The target is a GGDEF domain-containing protein from Methylomonas.

Target sequence: MDIDRFKRINDSYGHIIGDNVIKFVASLMCQFAFPHHHVARYGGEELAIIMPDTTLEEAREICENIRAAMEKSHLRRKANNEVIGIVTISIGIARLQCGENVENFIIRADKALYQAKENGRNRVVC

Starting nanobody, numbered sequentially like the target: EVQLAESGGGLVEPGGSLRLSCAASGRTSSIEFMGWGRQAPGKQRELVATISRDGSPIYVDSVKGRFTISRDNAKNTVYLQMNSLKPEDTAVYYCNALNAELDDINNNSWGQGTQVTVSS

Backbone model:
């Protein structure tokens, strides 16, 4: 998953606030993920959940709930309790196929993420 | 640090109702989401519902139309009104709080749980 328009966040509020937005997204992912799922930062503004023992339908529901929660979030700066606006995320999902190597698995997830961004952002694509 | 205390669980017949409560204490001023997860025997814990500080709820599909989440920000308390209960709603229900303060990354708290049993 990828934070929508993250460069604008950094340009508007600086890299410290941008990094803290990433941390909040990770915390939100941990709230919705099952205890056996693994939440990780994948690159600068990209995040990933590895979901063992999870159906595609379950994964879609979890990801949609994360997306919806992020859309409803009022992120605040500590110094003045100021809300920094609406931050959304785009999510691509892939399910590991039998015999598939890691590179192809990641490529299919990246393609789904790209489609989410191309279709207007703030959405989940499988 | 946030402390969560659940109450209101119990035994009810199918079609019945229960109301869960959870009070938060400690560092509560930046709690953005309060909510509920549940874990049935032999299953993984799943989110049930969460509600933002401004009162915007999110429900999983299995409970939409039957459960209503609400919160009282003055009391730092979240409520889950569970109507039309079914045997498949039987689980331990856990309270959850998520802090949206951008200076703190350790902001996800869970309670000890309250048992809900739906049985004829």
């Amino acid at each position: 998953m990828d934070i929508d328009r993250f460069k604008r966040i950094n340009d508007s509020y600086g890299h410290i606030i941008g990094d803290n937005v990433i941390k909040f997204v990770a915390s939100l992912m941990c709230q919705f993920a099952f205890p056996h799922h693994h939440v990780a930062r994948y690159g600068g503004e990209e995040l990933a959940i590895i979901m063992p023992d999870t159906t595609l339908e379950e994964a879609r529901e979890i990801c949609e709930n994360i997306r919806a929660a992020m859309e409803k979030s009022h992120l605040r700066r500590k110094a003045n309790n100021e809300v920094i606006g609406i931050v959304t995320i785009s999510i691509g999902i892939a399910r590991l196929q039998c015999g598939e190597n890691v590179e192809n698995f990641i490529i299919r997830a990246d393609k789904a993420l790209y489609q989410a961004k191309e279709n207007g952002r703030n959405r989940v694509v499988c | 640090e946030v402390q969560l205390a659940e109450s209101g669980g119990g035994l009810v017949e199918p079609g019945g109702s229960l109301r869960l409560s959870c009070a938060a204490s400690g560092r509560t001023s930046s709690i953005e989401f309060m909510g509920w997860g549940r874990q049935a025997p032999g299953k993984q814990r799943e989110l049930v519902a969460t509600i933002s500080r401004d009162g915007s709820p999110i429900y999983v599909d299995s409970v939409k139309g039957r459960f209503t989440i609400s919160r009282d920000n003055a009391k730092n308390t979240v409520y889950l009104q569970m109507n039309s209960l079914k045997p498949e709603d039987t689980a331990v229900y856990y309270c959850n709080a998520l802090n949206a303060e951008l200076d703190d990354i350790n902001n996800n708290s869970w309670g000890q749980g309250t048992q809900v049993t739906v049985s004829s």

Every structure and every effect on binding described here comes from computation, not experiment.

The first trial evaluates Ser52→Arg with Asn108→Ser, which is predicted to hurt binding. In the starting design, Ser52 in CDR2 grazes target Lys72, and Asn108 in CDR3 rests against target Gln31. The variant cannot be placed reliably on the target. Arginine may be repelled by the lysine, and serine may be too short to reach the glutamine, but the effects cannot be separated. The starting design remains the incumbent, the best design so far.

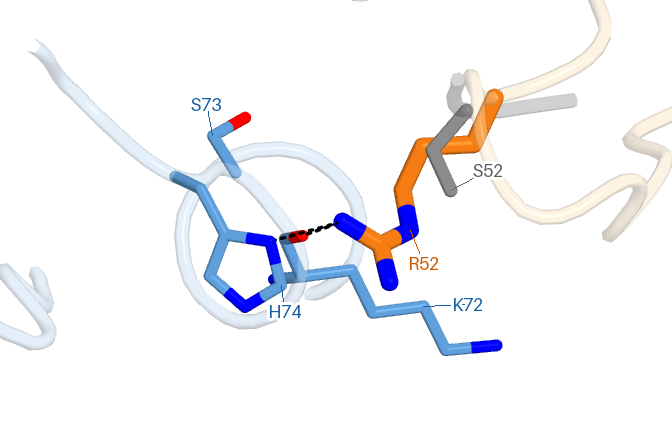
Ser52→Arg near target Lys72, Ser73 and His74, with the old side chain gray, the new one orange and target residues blue. In every panel, a dashed line is a polar contact in that particular model; the discussion ignores those that don't recur across predictions.

If Leu98→Met and Asn107→Phe are introduced into CDR3, binding is expected to improve. Methionine keeps leucine's contacts with target Phe24, Ser27 and Leu28, though not Gln31. Position 107 trades a hydrogen bond to target Ser27 for packing against Lys23 and Phe24. Elsewhere, binder Asp54 gains a salt bridge to target Lys72, while binder Gln44 loses target His36. Covering more of the helix around Phe24 with nonpolar side chains plausibly explains the gain, though neither mutation is tested alone. Both are carried forward.

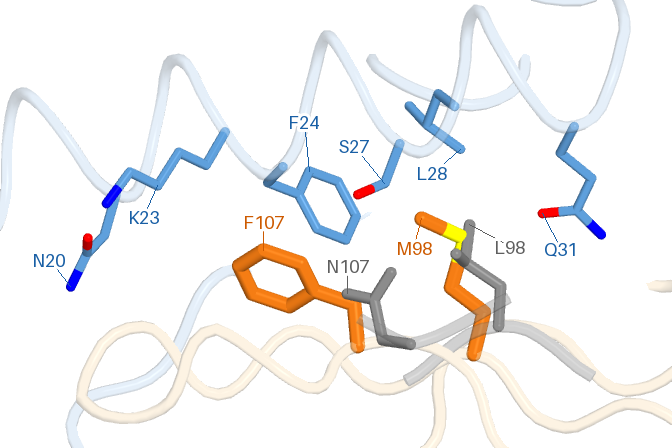
Leu98→Met and Asn107→Phe with target Lys23, Phe24, Ser27, Leu28 and Gln31.

What the combination of Thr50→Val, Arg53→Leu, Ile58→Val and Ile105→Leu does to predicted binding, relative to the incumbent, is essentially nothing. In CDR2, positions 50 and 58 both lose contact with target Phe32, although Val58 still meets Asn65. Leu53 removes a positive charge near target Arg76 and only brushes His74. In CDR3, Leu105 reaches target Asn20 as well as Lys23. Lost packing and relieved repulsion may cancel. The incumbent stays.

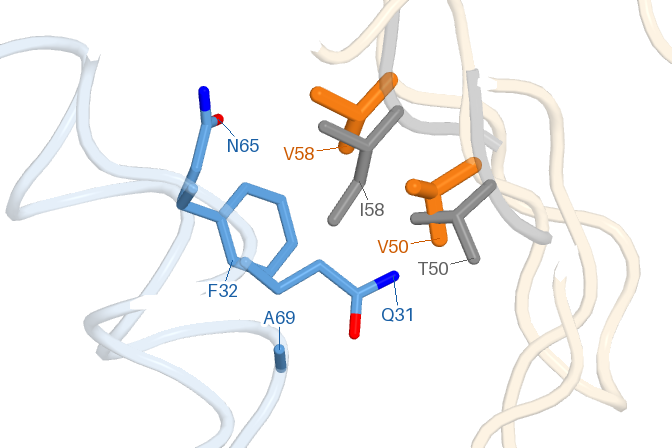
Ile58→Val and Thr50→Val with target Gln31, Phe32, Asn65 and Ala69.

A quick pass on Ile105→Ser with Phe107→Trp suggests no change in predicted binding. Serine gives up isoleucine's contact with target Lys23, while tryptophan keeps Lys23 and Phe24 and extends to Ser27. Either the larger ring offsets the loss or neither change matters much. The pair is not kept.

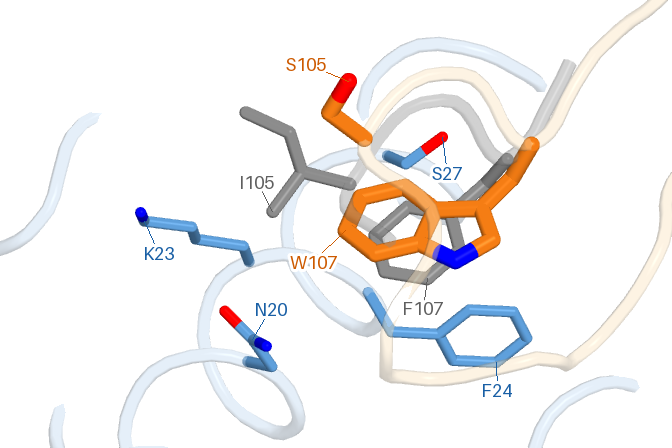
Phe107→Trp and Ile105→Ser with target Asn20, Lys23, Phe24 and Ser27.

Introduce Leu102→Tyr and what you get is no shift in computed binding. Leu102, in CDR3, nestles among target Ile17, Asn20, Val21, Leu75 and Ile84, and its backbone hydrogen-bonds to Asn20 and to the backbone of Arg76. Tyrosine preserves those bonds but exchanges packing on Asn20 and Val21 for Arg76 and Arg77. The Asp54 salt bridge also disappears. The site appears to accommodate this ring without rewarding it, and leucine stays.

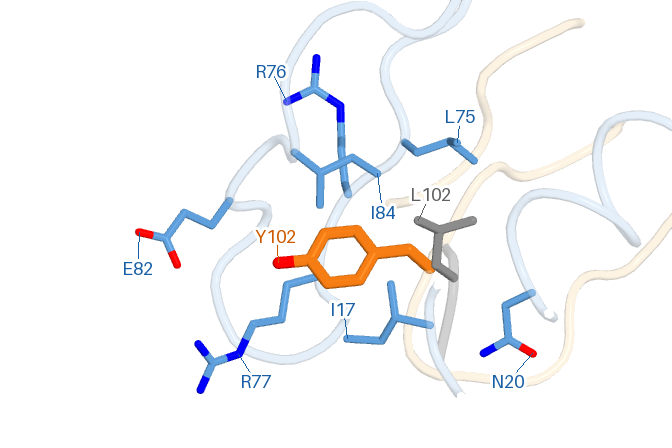
Leu102→Tyr among target Ile17, Asn20, Leu75, Arg76, Arg77 and Ile84.

Leu102→Trp with Phe107→Glu leaves the binder's predicted hold on the target far looser. Tryptophan keeps the backbone bonds, slips away from target Val21, reaches Tyr13 and donates a hydrogen bond to the backbone of Glu82. Glu107 makes no lasting contact, so the ring's packing on target Lys23 and Phe24 is gone. The Asp54 salt bridge goes too. Uncovering the helix is a likely cost, although tryptophan's bulk may contribute. Both mutations are dropped.

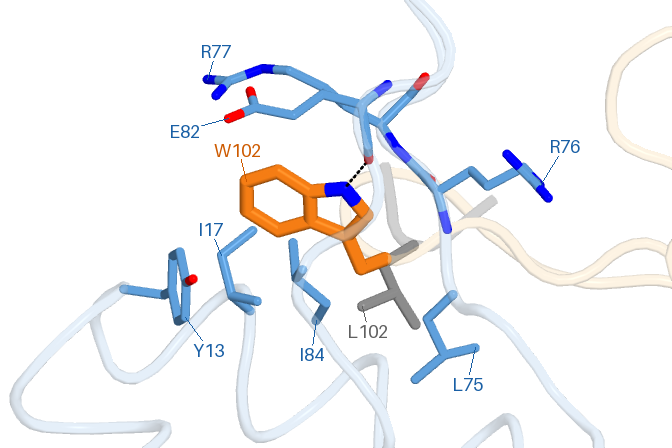
Leu102→Trp with target Tyr13, Ile17, Leu75, Arg76, Arg77, Glu82 and Ile84.

The next trial evaluates Glu101→Tyr with Phe107→Glu, which is predicted to hurt binding. In CDR3, Glu101 lies against target Lys78. Tyrosine keeps that contact, adds Arg76 and hydrogen-bonds to Asn81, but removes a negative charge beside a basic loop. Glu107 again finds no stable partner, even though position 107 faced a lysine, and the Asp54 salt bridge is again lost. Two setbacks sharing this glutamate suggest, without proving, that position 107 needs nonpolar surface. The incumbent stands.

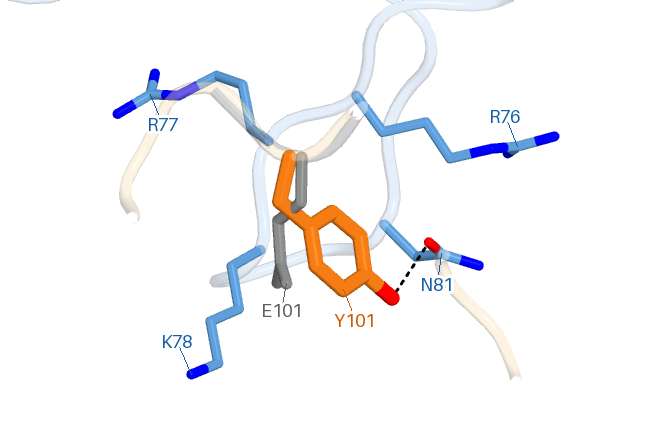
Glu101→Tyr with target Arg76, Arg77, Lys78 and Asn81.

If Ser52→Asp, Ile58→Asp, Tyr59→Leu and Asn108→Gly are introduced together, binding is expected to weaken sharply. No dependable complex emerges, so only the old contacts can guide us. Ile58 sits against target Phe32 and Asn65, whereas Ser52 and Asn108 make only glancing contacts and Tyr59 has no regular partner. Placing a carboxylate against Phe32 is a plausible culprit, but the other mutations could disturb the binder's own shape. None is retained.

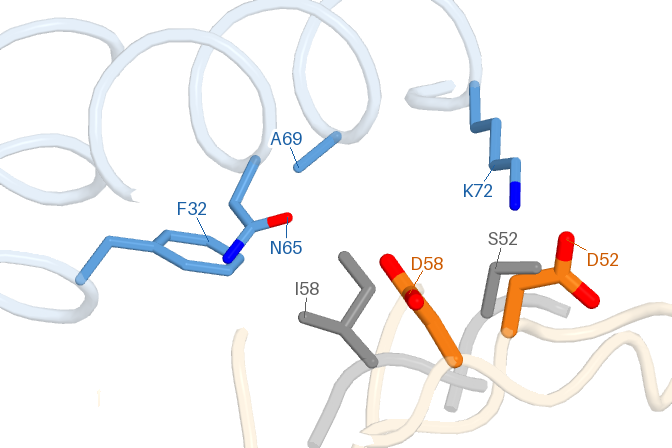
Ile58→Asp and Ser52→Asp near target Phe32, Asn65, Ala69 and Lys72.

The modelled effect of Asp103→Ser on binding is essentially nil. This CDR3 aspartate lies against target Arg77 and Lys78 and hydrogen-bonds to the backbone of Lys78. Serine retains only the packing on Lys78. Those lost interactions seem to be worth little here, perhaps because water can replace them. Aspartate stays.

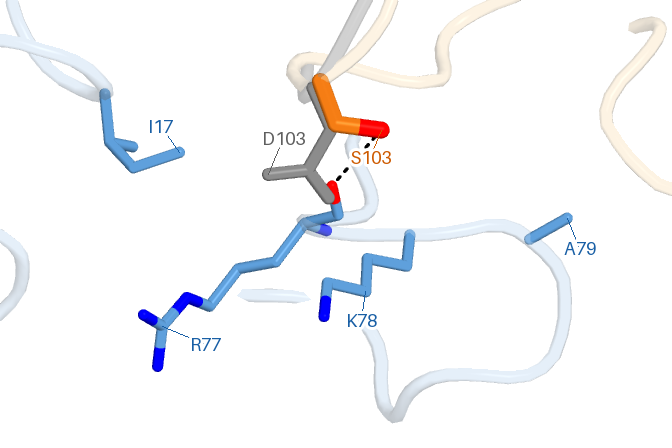
Asp103→Ser with target Ile17, Arg77, Lys78 and Ala79.

On a quick pass, Arg27→Val, Thr50→Leu, Ala100→Lys and Leu102→Ser together seem to hurt predicted binding badly. The variant has no trustworthy placement. In the incumbent, CDR1's Arg27 is near the like-charged target Lys78, and Thr50 touches target Phe32. Ala100 fits against target Phe24 and Leu75 and makes a backbone hydrogen bond with Arg76. Lysine there would bring bulk and positive charge toward a basic loop, while Ser102 would leave a hydrophobic site largely empty. Either could account for the result, and the set is discarded.

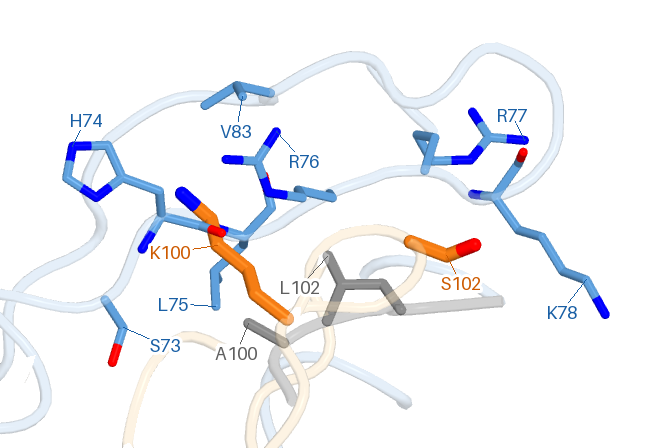
Leu102→Ser and Ala100→Lys, laid onto the earlier design's pose, near target His74, Leu75, Arg76, Arg77 and Lys78.

Introduce Ile58→Phe and the prediction is an improvement in binding. The ring keeps isoleucine's contacts with target Phe32 and Asn65 and spreads onto Ala68 and Ala69. Binder Leu102 also regains contact with target Arg76. Because the mutation is made alone, it earns the credit, probably because small alanines leave room for a broad nonpolar side chain beside the target's own aromatic ring. This variant becomes the incumbent.

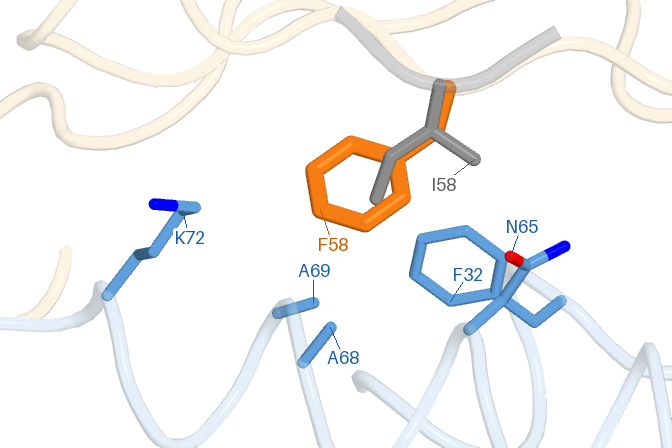
Ile58→Phe with target Phe32, Asn65, Ala68, Ala69 and Lys72.

Ile105→Pro leaves the predicted grip on the target as it was. Proline maintains the contact with target Lys23 and adds Asn20, while binder Leu102 loses its packing on Arg76. Together with the earlier leucine and serine variants, this suggests that position 105 is permissive. Isoleucine remains in the incumbent.

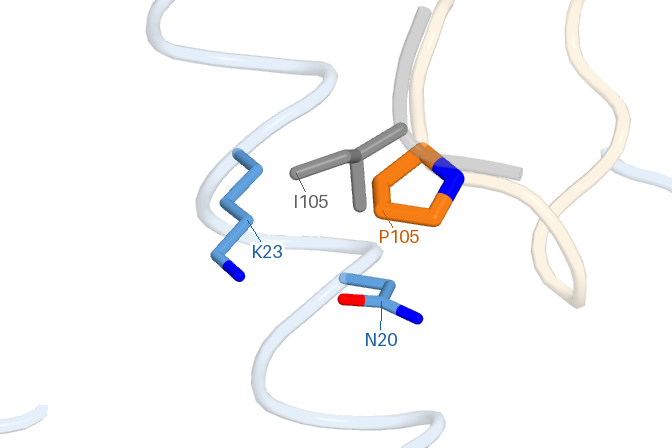
Ile105→Pro beside target Asn20 and Lys23.

The following trial evaluates Arg27→Pro, Asp54→Ser, Glu101→Pro and Leu102→Phe, which together are predicted to hurt binding severely. No convincing bound arrangement is found. Ser54 cannot form aspartate's salt bridge to target Lys72, and Phe102 enlarges the side chain facing target Ile17, Val21 and Leu75. The prolines replace residues that touch target Lys78, and could distort CDR1 and the CDR3 stretch that bonds to Arg76. No single cause can be assigned, and all four are dropped.

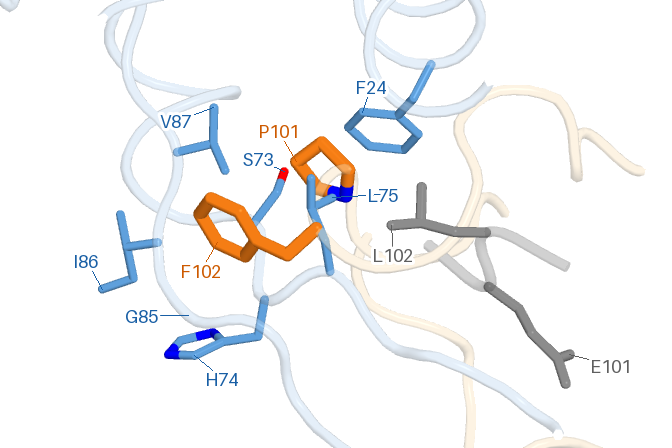
Leu102→Phe and Glu101→Pro, laid onto the earlier design's pose, near target Phe24, Ser73, His74, Leu75 and Ile86.

If Phe33→Trp, Ser52→Asn, Glu101→Asp and Ile105→Pro are introduced, binding is expected to improve. In CDR1, tryptophan keeps phenylalanine's contact with target Ala69, adds Lys72 and hydrogen-bonds to Ser73, which a phenyl ring cannot do. Asp101 stays against target Lys78 and gains a hydrogen bond to its backbone. Asn52 only skims target Lys72 and Ser73, Pro105 rests on Asn20 instead of Lys23, and binder Thr50 loses target Phe32. Since the proline was neutral alone, the new hydrogen bonds are the likelier contributors, though neither is isolated. All four mutations enter the incumbent.

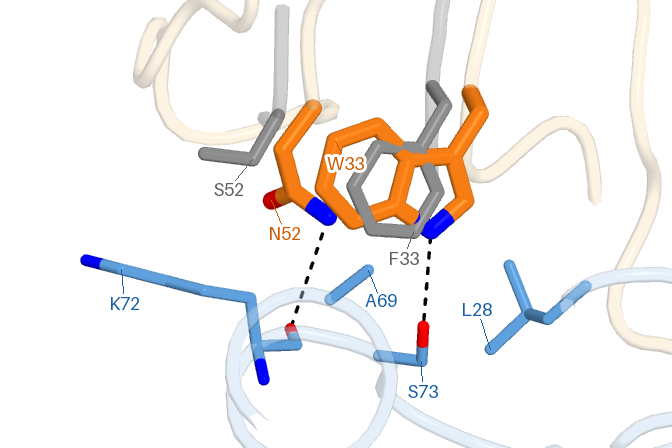
Phe33→Trp and Ser52→Asn with target Leu28, Ala69, Lys72 and Ser73.

What Glu32→Ser does to computed binding, relative to the incumbent, is reduce it. This CDR1 glutamate lies along target Ser73 and His74, hydrogen-bonding to both the side chain and the backbone of the histidine. Serine manages only a bond to the backbone of Ser73. Glutamate's reach and its carboxylate appear to suit this loop, so it is retained.

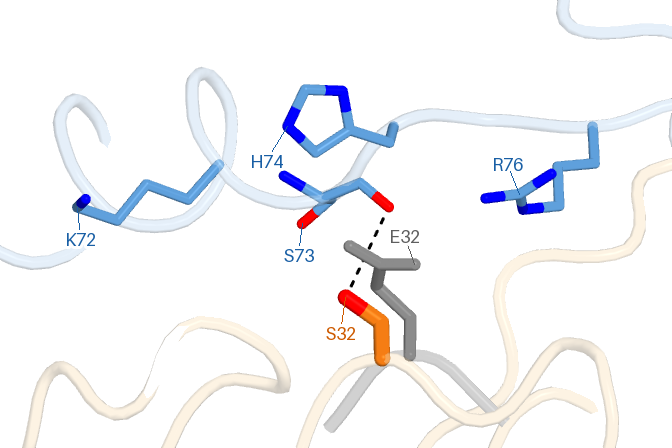
Glu32→Ser with target Lys72, Ser73, His74 and Arg76.

A quick pass on Leu102→Phe, now alone, points to weaker predicted binding. Phenylalanine preserves leucine's packing partners and backbone hydrogen bonds, and even adds target Phe24. The contacts do not explain the decline. Size alone is a poor explanation too, since tyrosine was tolerated in an earlier incumbent. Leucine stays.

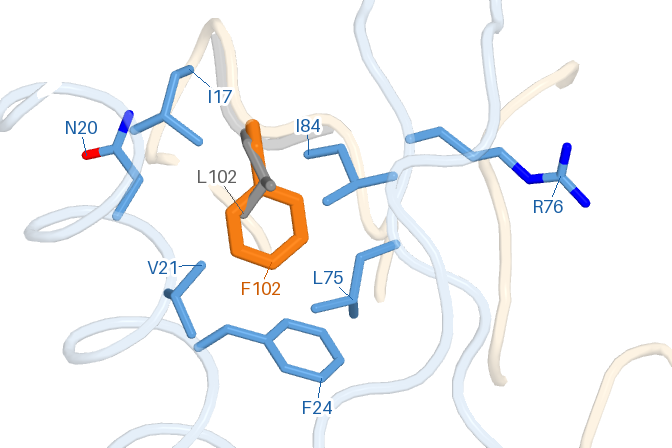
Leu102→Phe among target Ile17, Asn20, Val21, Phe24, Leu75, Arg76 and Ile84.

Introduce Asn108→Val and modelled binding does not shift. Asparagine only grazes target Ser27, and valine only grazes Ser27 and Gln31. The position is probably too peripheral for this change in polarity to matter, and the incumbent is unchanged.

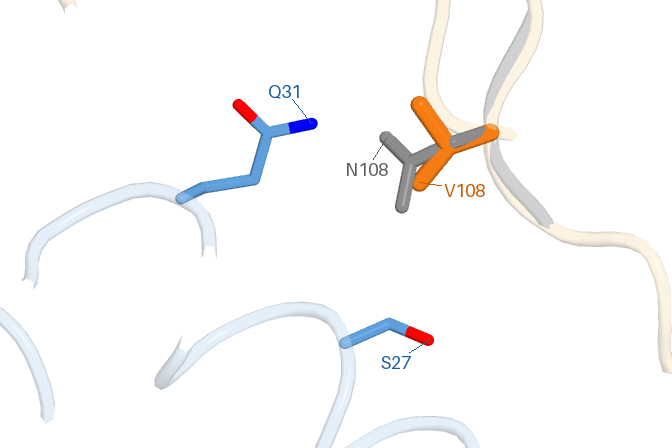
Asn108→Val near target Ser27 and Gln31.

The best design overall carries Phe33→Trp, Ser52→Asn, Ile58→Phe, Leu98→Met, Glu101→Asp, Ile105→Pro and Asn107→Phe. It is predicted to bind far better than the start, and its interface is modelled with confidence.

Final sequence: EVQLAESGGGLVEPGGSLRLSCAASGRTSSIEWMGWGRQAPGKQRELVATINRDGSPFYVDSVKGRFTISRDNAKNTVYLQMNSLKPEDTAVYYCNAMNADLDDPNFNSWGQGTQVTVSS

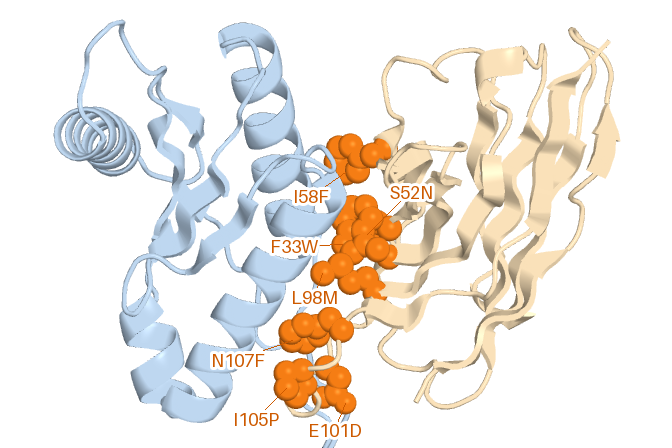
The whole final complex, with the target pale blue, the binder pale orange and the side chains that differ from the start as orange spheres.

Against this target, the predictions favor nonpolar cover for the helix running from Ile17 to Phe32. The binder supplies it with Met98 and an aromatic ring at 107 around target Phe24, a small Ala100, and Leu102 between the helix and target Leu75 and Ile84. No replacement tried at 102 improves on leucine. At binder position 58, phenylalanine is favored over isoleucine, and its contact with target Phe32 is the one that persists in the final model.

Along the target's basic stretch from Lys72 to Lys78, the predictions favor hydrogen bonds and acidic partners. Binder Glu32, engaging target His74, has the most direct support. Trp33 at target Ser73, Asp54 at Lys72 and Asp101 at Lys78 fit the same pattern, while the backbones of binder residues 100 and 102 pair with target Arg76. Binder positions 103, 105 and 108 tolerate some variation.

The predictions argue against serine at binder position 32 and phenylalanine at 102. With less certainty, because the mutations came in groups, they also disfavor acidic residues at 58 or 107, positive charges at 52 or 100, serine at 102, and prolines at 27 or 101.